Redesigning a nanobody against chorismate mutase

The target is chorismate mutase from Enterobacterales: MTSQQSIAPSQCANMEAIRNEIDAIDRQVIRLLARRFDYVKAAAPFKKNPDEVQARERFTSMLAQRRDWATDYGLDAEMIEKLYRDLVGWFIAQEMAHWSGQNAERA

The binder starts as this nanobody, with each chain numbered sequentially: QVQLQESGGGVVGPGGSLRLACAFSGRIDFFIVFAWFRQTPGEERDFVAAIGRNSDWKSYGDFVEGRFTITRDNAKNTVNLQMNFLKPEDTADYYCAAVDGPTLPDAKFYWGQGTQVTVSS

Modelled complex:
């Protein structure tokens, strides 16, 4: 059952075992992305109105850190950076639609 | 020194169509989202549509109801909004926006000057 320890990649006896481990991982990844979005939404009250330099420095630093983490885990840094650019953009778009629809922002 | 300039607004009858365009100049490689908003006098700006900078995901405000389509032309550095089946309540100033930053509070929004859309009989 899923309450047991995961099976190491080299110890999976067949494709069903491999699929089960990947499915379990992907479920956790999706849960963590949802939690990440909760914090993205919670950031709204801390409105900062950064200038161009501040915004770019924050974003560049964040992406550089993700690249470093990717390298640490043996993943391609460029591909992980592209993934985070897309994720961040989509979350920002969802937040814009959410707040506008909830009438939470004032112009 | 990024600049956004909208065009394509005008007057149209109910049920008509308009195509808005947003041209941007300057360095745009760091933007992650392009969007359209609209505003009537005395009201808050309202989200219309968004598109990813480097991918084809799109998002629309609920009031759009499938009537508008956002597209991006990377070769021309433009973002377009095709508006069909226009209603009087779509009358507003439409603004193009571009976003740089990892979250809304930490992001810089770049806005155009706006283009007026008027839907009247």
């Amino acid at each position: 059952m899923t309450s047991q320890q995961s099976i190491a990649p080299s110890q999976c006896a067949n494709m069903e075992a491999i699929r089960n481990e990947i499915d379990a991982i992907d479920r956790q990844v999706i849960r963590l992305l949802a939690r990440r979005f909760d914090y993205v939404k919670a950031a709204a009250p801390f409105k900062k109105n950064p200038d161009e330099v501040q915004a770019r420095e924050r974003f560049t630093s964040m992406l550089a850190q993700r690249r470093d983490w990717a390298t640490d885990y043996g993943l391609d840094a460029e591909m992980i950076e592209k993934l985070y650019r897309d994720l961040v953009g989509w979350f920002i778009a969802q937040e814009m639609a959410h707040w506008s629809g909830q009438n939470a922002e004032r112009a | 020194q990024v600049q956004l300039q909208e065009s394509g607004g005008g007057v149209v009858g109910p049920g008509g169509s308009l195509r808005l365009a947003c041209a941007f100049s300057g360095r745009i490689d760091f933007f992650i989202v392009f969007a359209w908003f609209r505003q009537t006098p005395g009201e808050e700006r309202d989200f219309v549509a968004a598109i990813g900078r480097n991918s084809d995901w799109k998002s629309y405000g609920d009031f759009v109801e499938g009537r508008f389509t956002i597209t991006r032309d990377n070769a021309k550095n433009t973002v377009n909004l095709q508006m069909n089946f226009l209603k009087p309540e779509d009358t507003a100033d439409y603004y193009c926006a571009a976003v740089d930053g990892p979250t809304l509070p930490d992001a810089k929004f770049y806005w155009g000057q706006g283009t007026q859309v008027t839907v009247s009989s």

All structures and outcomes here come from computational predictions of the interface rather than from measurements.

Does Trp57Arg + Ser59Leu improve the fit to the target? In the binder's CDR2 loop, Trp57 hydrogen-bonds to target Asp86 and rests on Gly89, Trp90 and Ala93, while Ser59 hydrogen-bonds to target Gln94. No, predicted binding worsens, and the starting design remains the current lead. The variant cannot be placed reliably, but losing both a flat ring and a small polar partner plausibly loosens the hold on this helix.

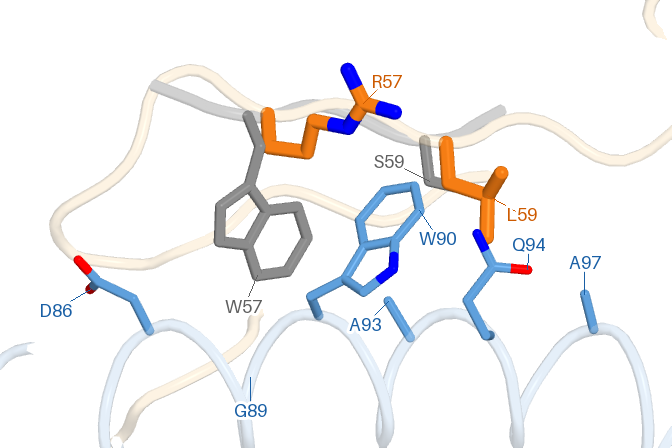
Trp57Arg + Ser59Leu near target Asp86, Trp90 and Gln94, with old side chains gray, new ones orange and target residues blue. Here and below, any dashes link polar atoms that lie close in one sampled model; the text counts only contacts that most of the models share.

What does Gly101Leu + Leu104Tyr do to complex formation? In CDR3, Gly101 grazes target Phe59, Val88 and Ile92, and Leu104 lies against target Ile92, Glu95 and Met96. Complex formation is predicted to be strongly disfavoured. No dependable binding geometry emerges. Both mutations add bulk, so crowding at either site is a likely cause.

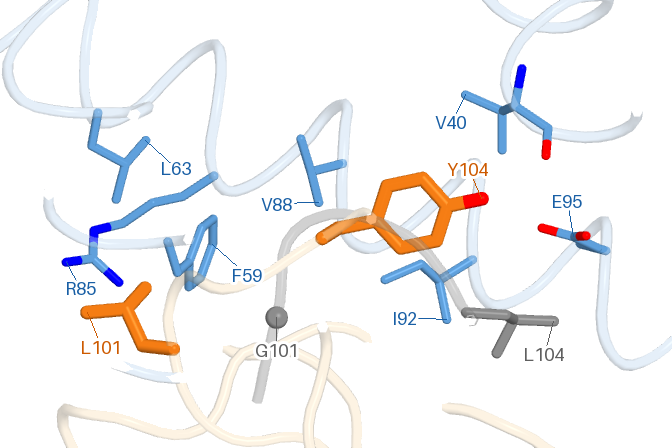
Gly101Leu + Leu104Tyr laid onto the earlier design's pose, near target Phe59, Val88, Ile92 and Glu95.

With Ile32Val + Pro105Ala, is the complex more or less stable? Ile32 in CDR1 touches target Phe59, Val88 and Gly89, and Pro105 in CDR3 touches target Ala43 and Ala44. It is predicted to be more stable, and this design becomes the current lead. Val32 keeps the same partners, while Ala105 meets target Ala43 and Lys47 and forms a backbone-to-backbone hydrogen bond with Lys48. Replacing proline frees a backbone NH, which may explain the gain, though neither mutation is tested alone. Elsewhere, binder Ser55 and Leu104 lose contact with target Asp86 and Ile92, respectively.

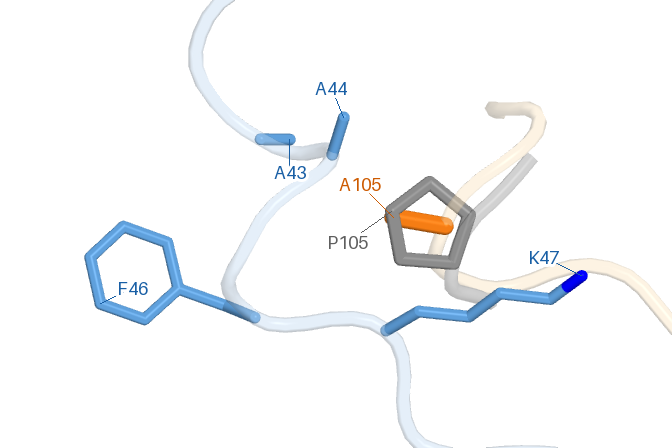
Pro105Ala beside target Ala43, Ala44, Phe46 and Lys47.

Is Asp106Glu expected to enhance or reduce affinity? Asp106 in CDR3 lies against target Arg58 and forms a salt bridge with it. The mutation is expected to enhance affinity and joins the current lead. Glu106 makes the same contacts, so they do not explain the gain, although its extra length may let the charges pair with less strain.

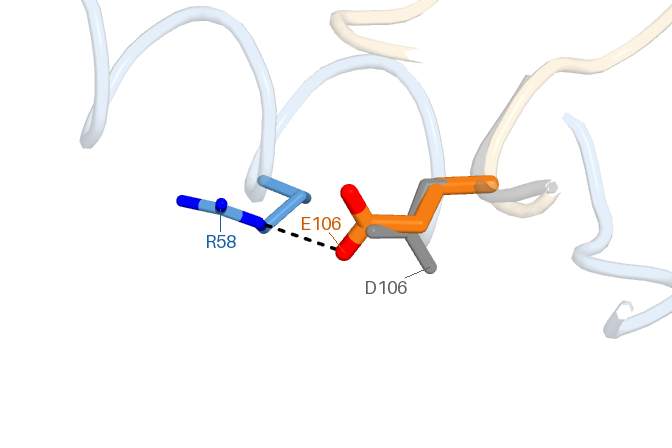
Asp106Glu beside target Arg58.

How does Arg53Phe rank against the current lead? Arg53 in CDR2 presses against target Arg85, bringing like charges together. It ranks level in predicted binding and is not kept. Phe53 has no steady partner, binder Ser55 regains its hydrogen bond to target Asp86, and binder Asp56 no longer sits close to that acid. Reduced repulsion may be offset by lost packing.

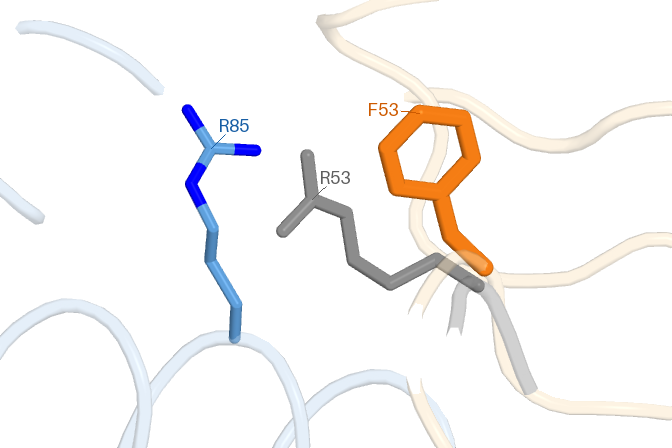
Arg53Phe near target Arg85.

Does Asp100Trp + Ala105Phe improve complementarity? In CDR3, Asp100 forms a salt bridge with target Arg56, and Ala105 contacts target Ala43, Lys47 and Lys48. No, modelled binding worsens. Trp100 covers target Ala55, Arg56 and Phe59, and Phe105 reaches target Ala43, Ala44, Lys47 and Glu95. The added packing apparently fails to repay the loss of the salt bridge and the backbone bond to Lys48.

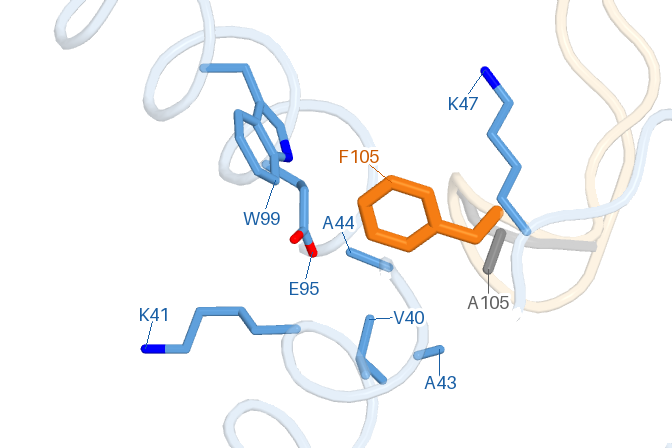
Ala105Phe among target Ala43, Ala44, Lys47 and Glu95.

How does Phe30Tyr + Pro102Thr affect complex formation? Phe30 in CDR1 rests on target Arg56, and Pro102 in CDR3 on target Arg58 and Phe59. Complex formation is predicted to be disfavoured. Both positions keep their partners, and Thr102 adds target Met62, so the contacts offer no clear cause. Losing proline's rigidity could matter, as could the new hydroxyl on Tyr30.

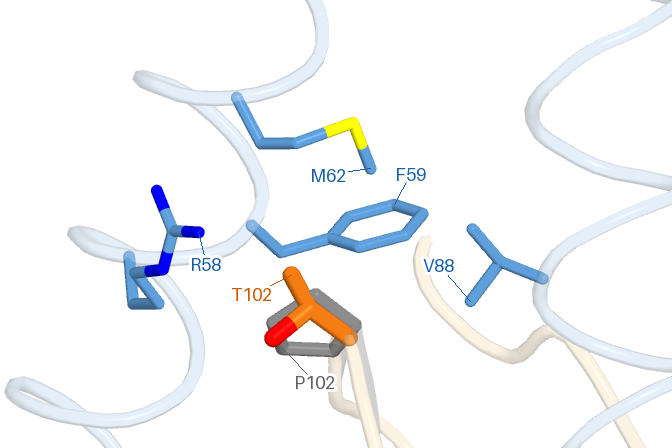
Pro102Thr near target Arg58, Phe59 and Met62.

Would Phe30Asn + Trp57Tyr make the complex more or less stable? Phe30 leans on target Arg56, while Trp57 bonds to target Asp86 and covers Gly89, Trp90 and Ala93. Computed stability is about equal, so the current lead stays. Tyr57 covers the same patch and hydrogen-bonds to the backbone of target Gly89 and Trp90. Asn30 makes only glancing contact, and binder Asp100 loses its salt bridge, so gains and losses may cancel.

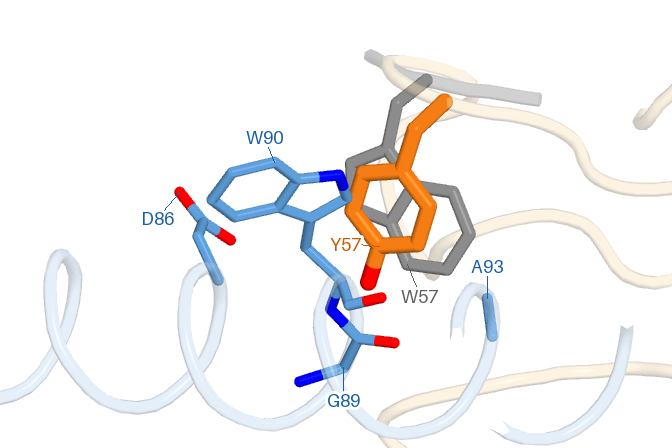
Trp57Tyr against target Asp86, Gly89, Trp90 and Ala93.

Should Tyr110Phe raise or lower affinity? Tyr110 in CDR3 lies against target Glu52. It is expected to do neither and is set aside. Phe110 keeps that contact, suggesting that the hydroxyl contributes little.

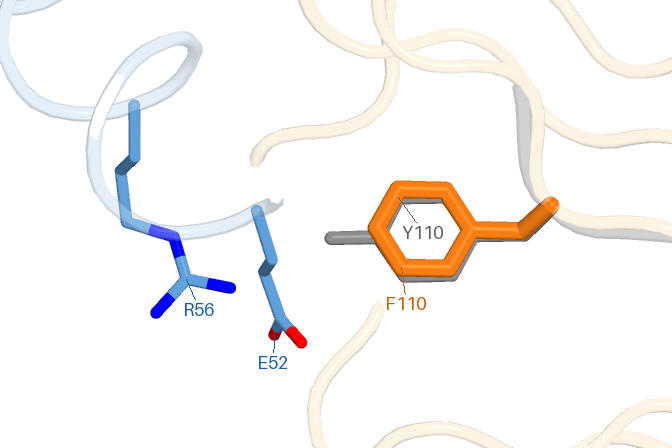
Tyr110Phe near target Glu52 and Arg56.

Where does Tyr110Trp, which enlarges the same ring beside target Glu52, rank against the current lead? It is level in predicted binding and is not adopted. Trp110 still rests on Glu52 and finds no new partner, so this site seems to accept aromatic rings of different sizes.

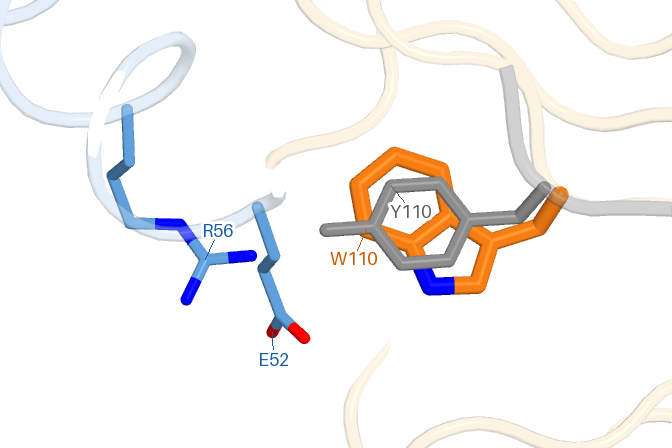
Tyr110Trp near target Glu52 and Arg56.

Does Phe30Tyr + Gly101Asn give a better fit? Phe30 touches target Arg56, and Gly101 just brushes target Phe59, Val88 and Ile92. No, predicted binding worsens greatly, and the binder's placement becomes uncertain. Both designs that replace Gly101 thus fare very poorly. The loop may need glycine's small size or backbone freedom, although each design carries another mutation.

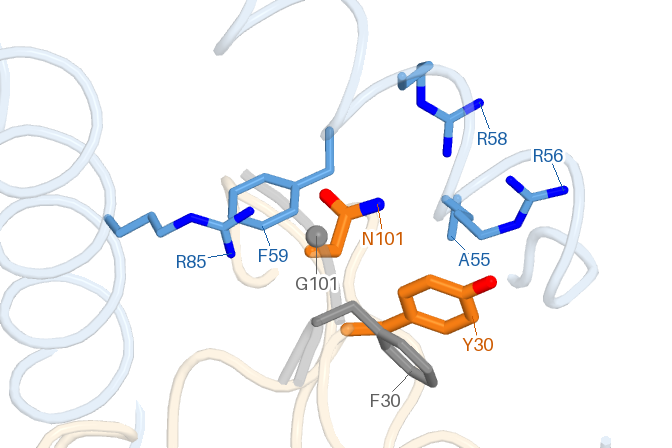
Phe30Tyr + Gly101Asn with target Arg56, Arg58, Phe59 and Arg85.

What happens to complex formation with Phe30His, which changes the ring lying on target Arg56? It is predicted to be essentially unaffected, and Phe30 stays. His30 keeps the packing and adds a hydrogen bond to Arg56. That bond may merely replace one to water, giving little net benefit.

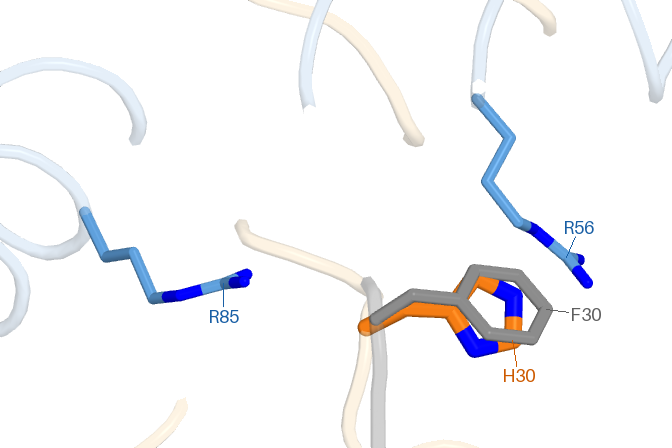
Phe30His near target Arg56 and Arg85.

If Phe30Leu + Arg53Lys goes into the binder, does the complex gain or lose stability? Phe30 contacts target Arg56, and Arg53 sits against target Arg85. It is modelled as about equally stable, and neither mutation is kept. Leu30 touches target Arg56 and Phe59, Lys53 has no lasting contact, and binder Asp29 gains a salt bridge to target Arg56. An aromatic ring appears dispensable at position 30.

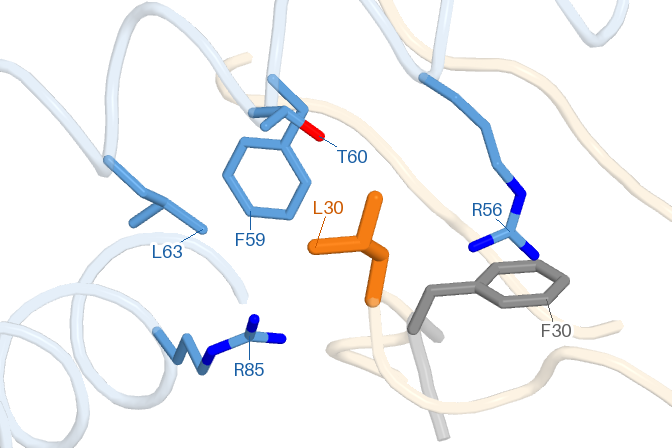
Phe30Leu near target Arg56, Phe59 and Arg85.

Is Ala107Pro + Tyr110Lys likely to enhance or reduce affinity? In CDR3, Ala107 skims target Pro50, and Tyr110 rests on target Glu52. It is expected to reduce affinity sharply, and no trustworthy arrangement of the complex results. Lysine could in principle pair with Glu52, but proline may distort the loop, or the ring at position 110 may be needed.

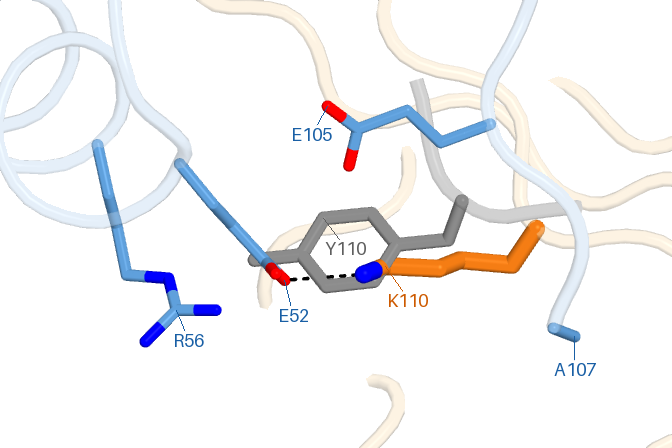
Tyr110Lys near target Glu52, Arg56 and Glu105.

How does Ala105Gly + Phe109Tyr compare with the current lead? Ala105 touches target Ala43 and Lys47 and bonds to Lys48, while Phe109 in CDR3 lies on target Met96. It ranks far below in predicted binding. Gly105 keeps the backbone bond but loses the packing, and Tyr109 stays on Met96. A missing methyl group, a floppier loop or a hydroxyl in greasy surroundings could each contribute.

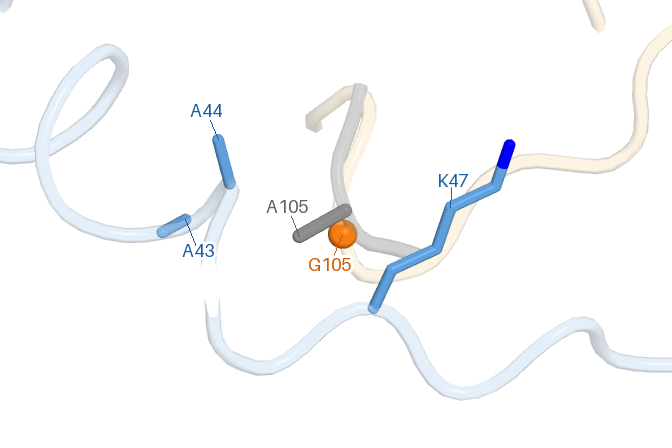
Ala105Gly beside target Ala43, Ala44 and Lys47.

Does Trp57Tyr + Asp100Glu improve complementarity? Trp57 bonds to target Asp86 and spans Gly89, Trp90 and Ala93, while Asp100 pairs with target Arg56. Yes, predicted binding improves, and both mutations enter the current lead. Tyr57 again hydrogen-bonds to the backbone of target Gly89 and Trp90. Glu100 keeps the salt bridge and adds packing against target Ala55 and Arg56, and binder framework residues Arg45 and Phe47 engage target Trp99. The earlier Tyr57 design lost this salt bridge and only tied, so retaining it may matter, but the credit cannot be divided.

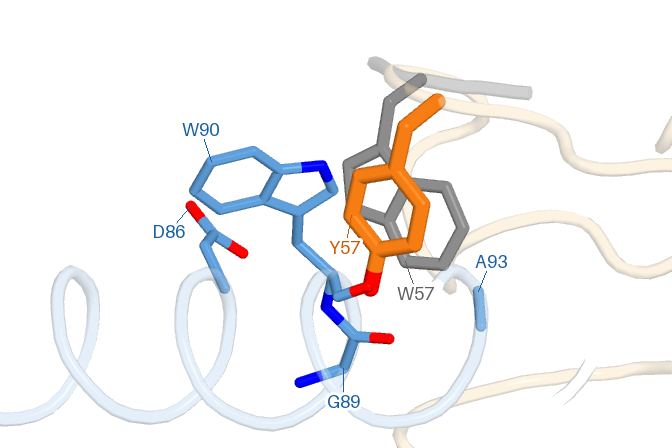
Trp57Tyr beside target Asp86, Gly89, Trp90 and Ala93.

What does Pro102Glu mean for complex formation? Pro102 now nestles against target Arg58, Phe59 and Met62. Complex formation is predicted to be disfavoured. Glu102 retains only Met62 and makes no salt bridge with Arg58. A compact, nonpolar ring probably suits this patch better than a flexible, charged chain.

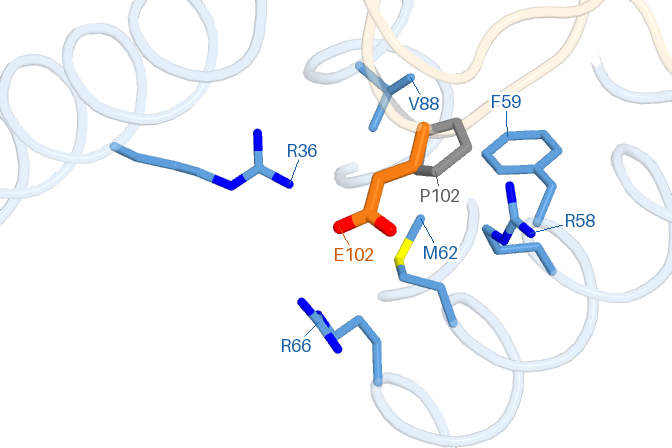
Pro102Glu among target Arg58, Phe59, Met62 and Arg66.

Does Phe30Tyr + Glu106Gln leave the complex more or less stable? Phe30 rests on target Arg56, and Glu106 forms a salt bridge with target Arg58. It is predicted to be less stable, so the current lead stands. Tyr30 keeps its contact, but neutral Gln106 only grazes target Pro50 and Arg58. The lost charge pair is the likely cause, though Phe30Tyr is never tested alone and may share the blame.

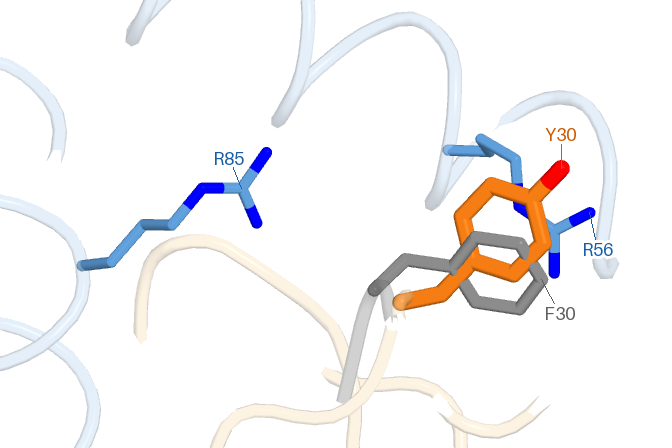
Phe30Tyr near target Arg56 and Arg85.

The best design overall carries Ile32Val + Trp57Tyr + Asp100Glu + Pro105Ala + Asp106Glu. Its interface is modelled with confidence, and it is predicted to bind far better than the starting nanobody: QVQLQESGGGVVGPGGSLRLACAFSGRIDFFVVFAWFRQTPGEERDFVAAIGRNSDYKSYGDFVEGRFTITRDNAKNTVNLQMNFLKPEDTADYYCAAVEGPTLAEAKFYWGQGTQVTVSS

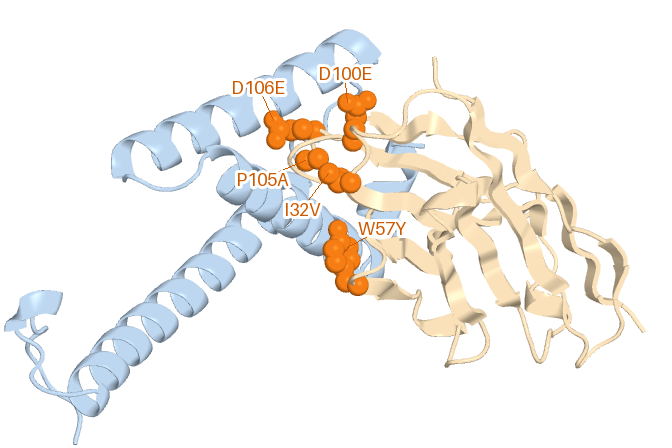
The whole final complex, with the target pale blue, the binder pale orange and side chains that differ from the start as orange spheres.

Against this target, the predictions favour acidic side chains at binder positions 100 and 106, glutamate in the best design, paired with target Arg56 and Arg58. They also favour compact CDR3 residues: Gly101, Pro102 against target Phe59 and Met62, and Ala105, which combines close packing with a backbone bond to target Lys48. The target helix running from Val88 to Met96 is covered by nonpolar and aromatic binder residues, including Val32, Tyr57, Leu104 and Phe109, with Tyr57 also bonding to its backbone.

Binder positions 30 and 53 tolerate several substitutions, and position 110 accepts other aromatic rings, all without predicted gain. The predictions argue against replacing Gly101 or Pro102, removing either acid, giving up the ring at 57 or 110, or putting glycine or a bulky residue at 105. Tyr30, Tyr104, Pro107 and Tyr109 in the binder also deserve caution, although most of these warnings rest on paired mutations whose separate effects are unknown.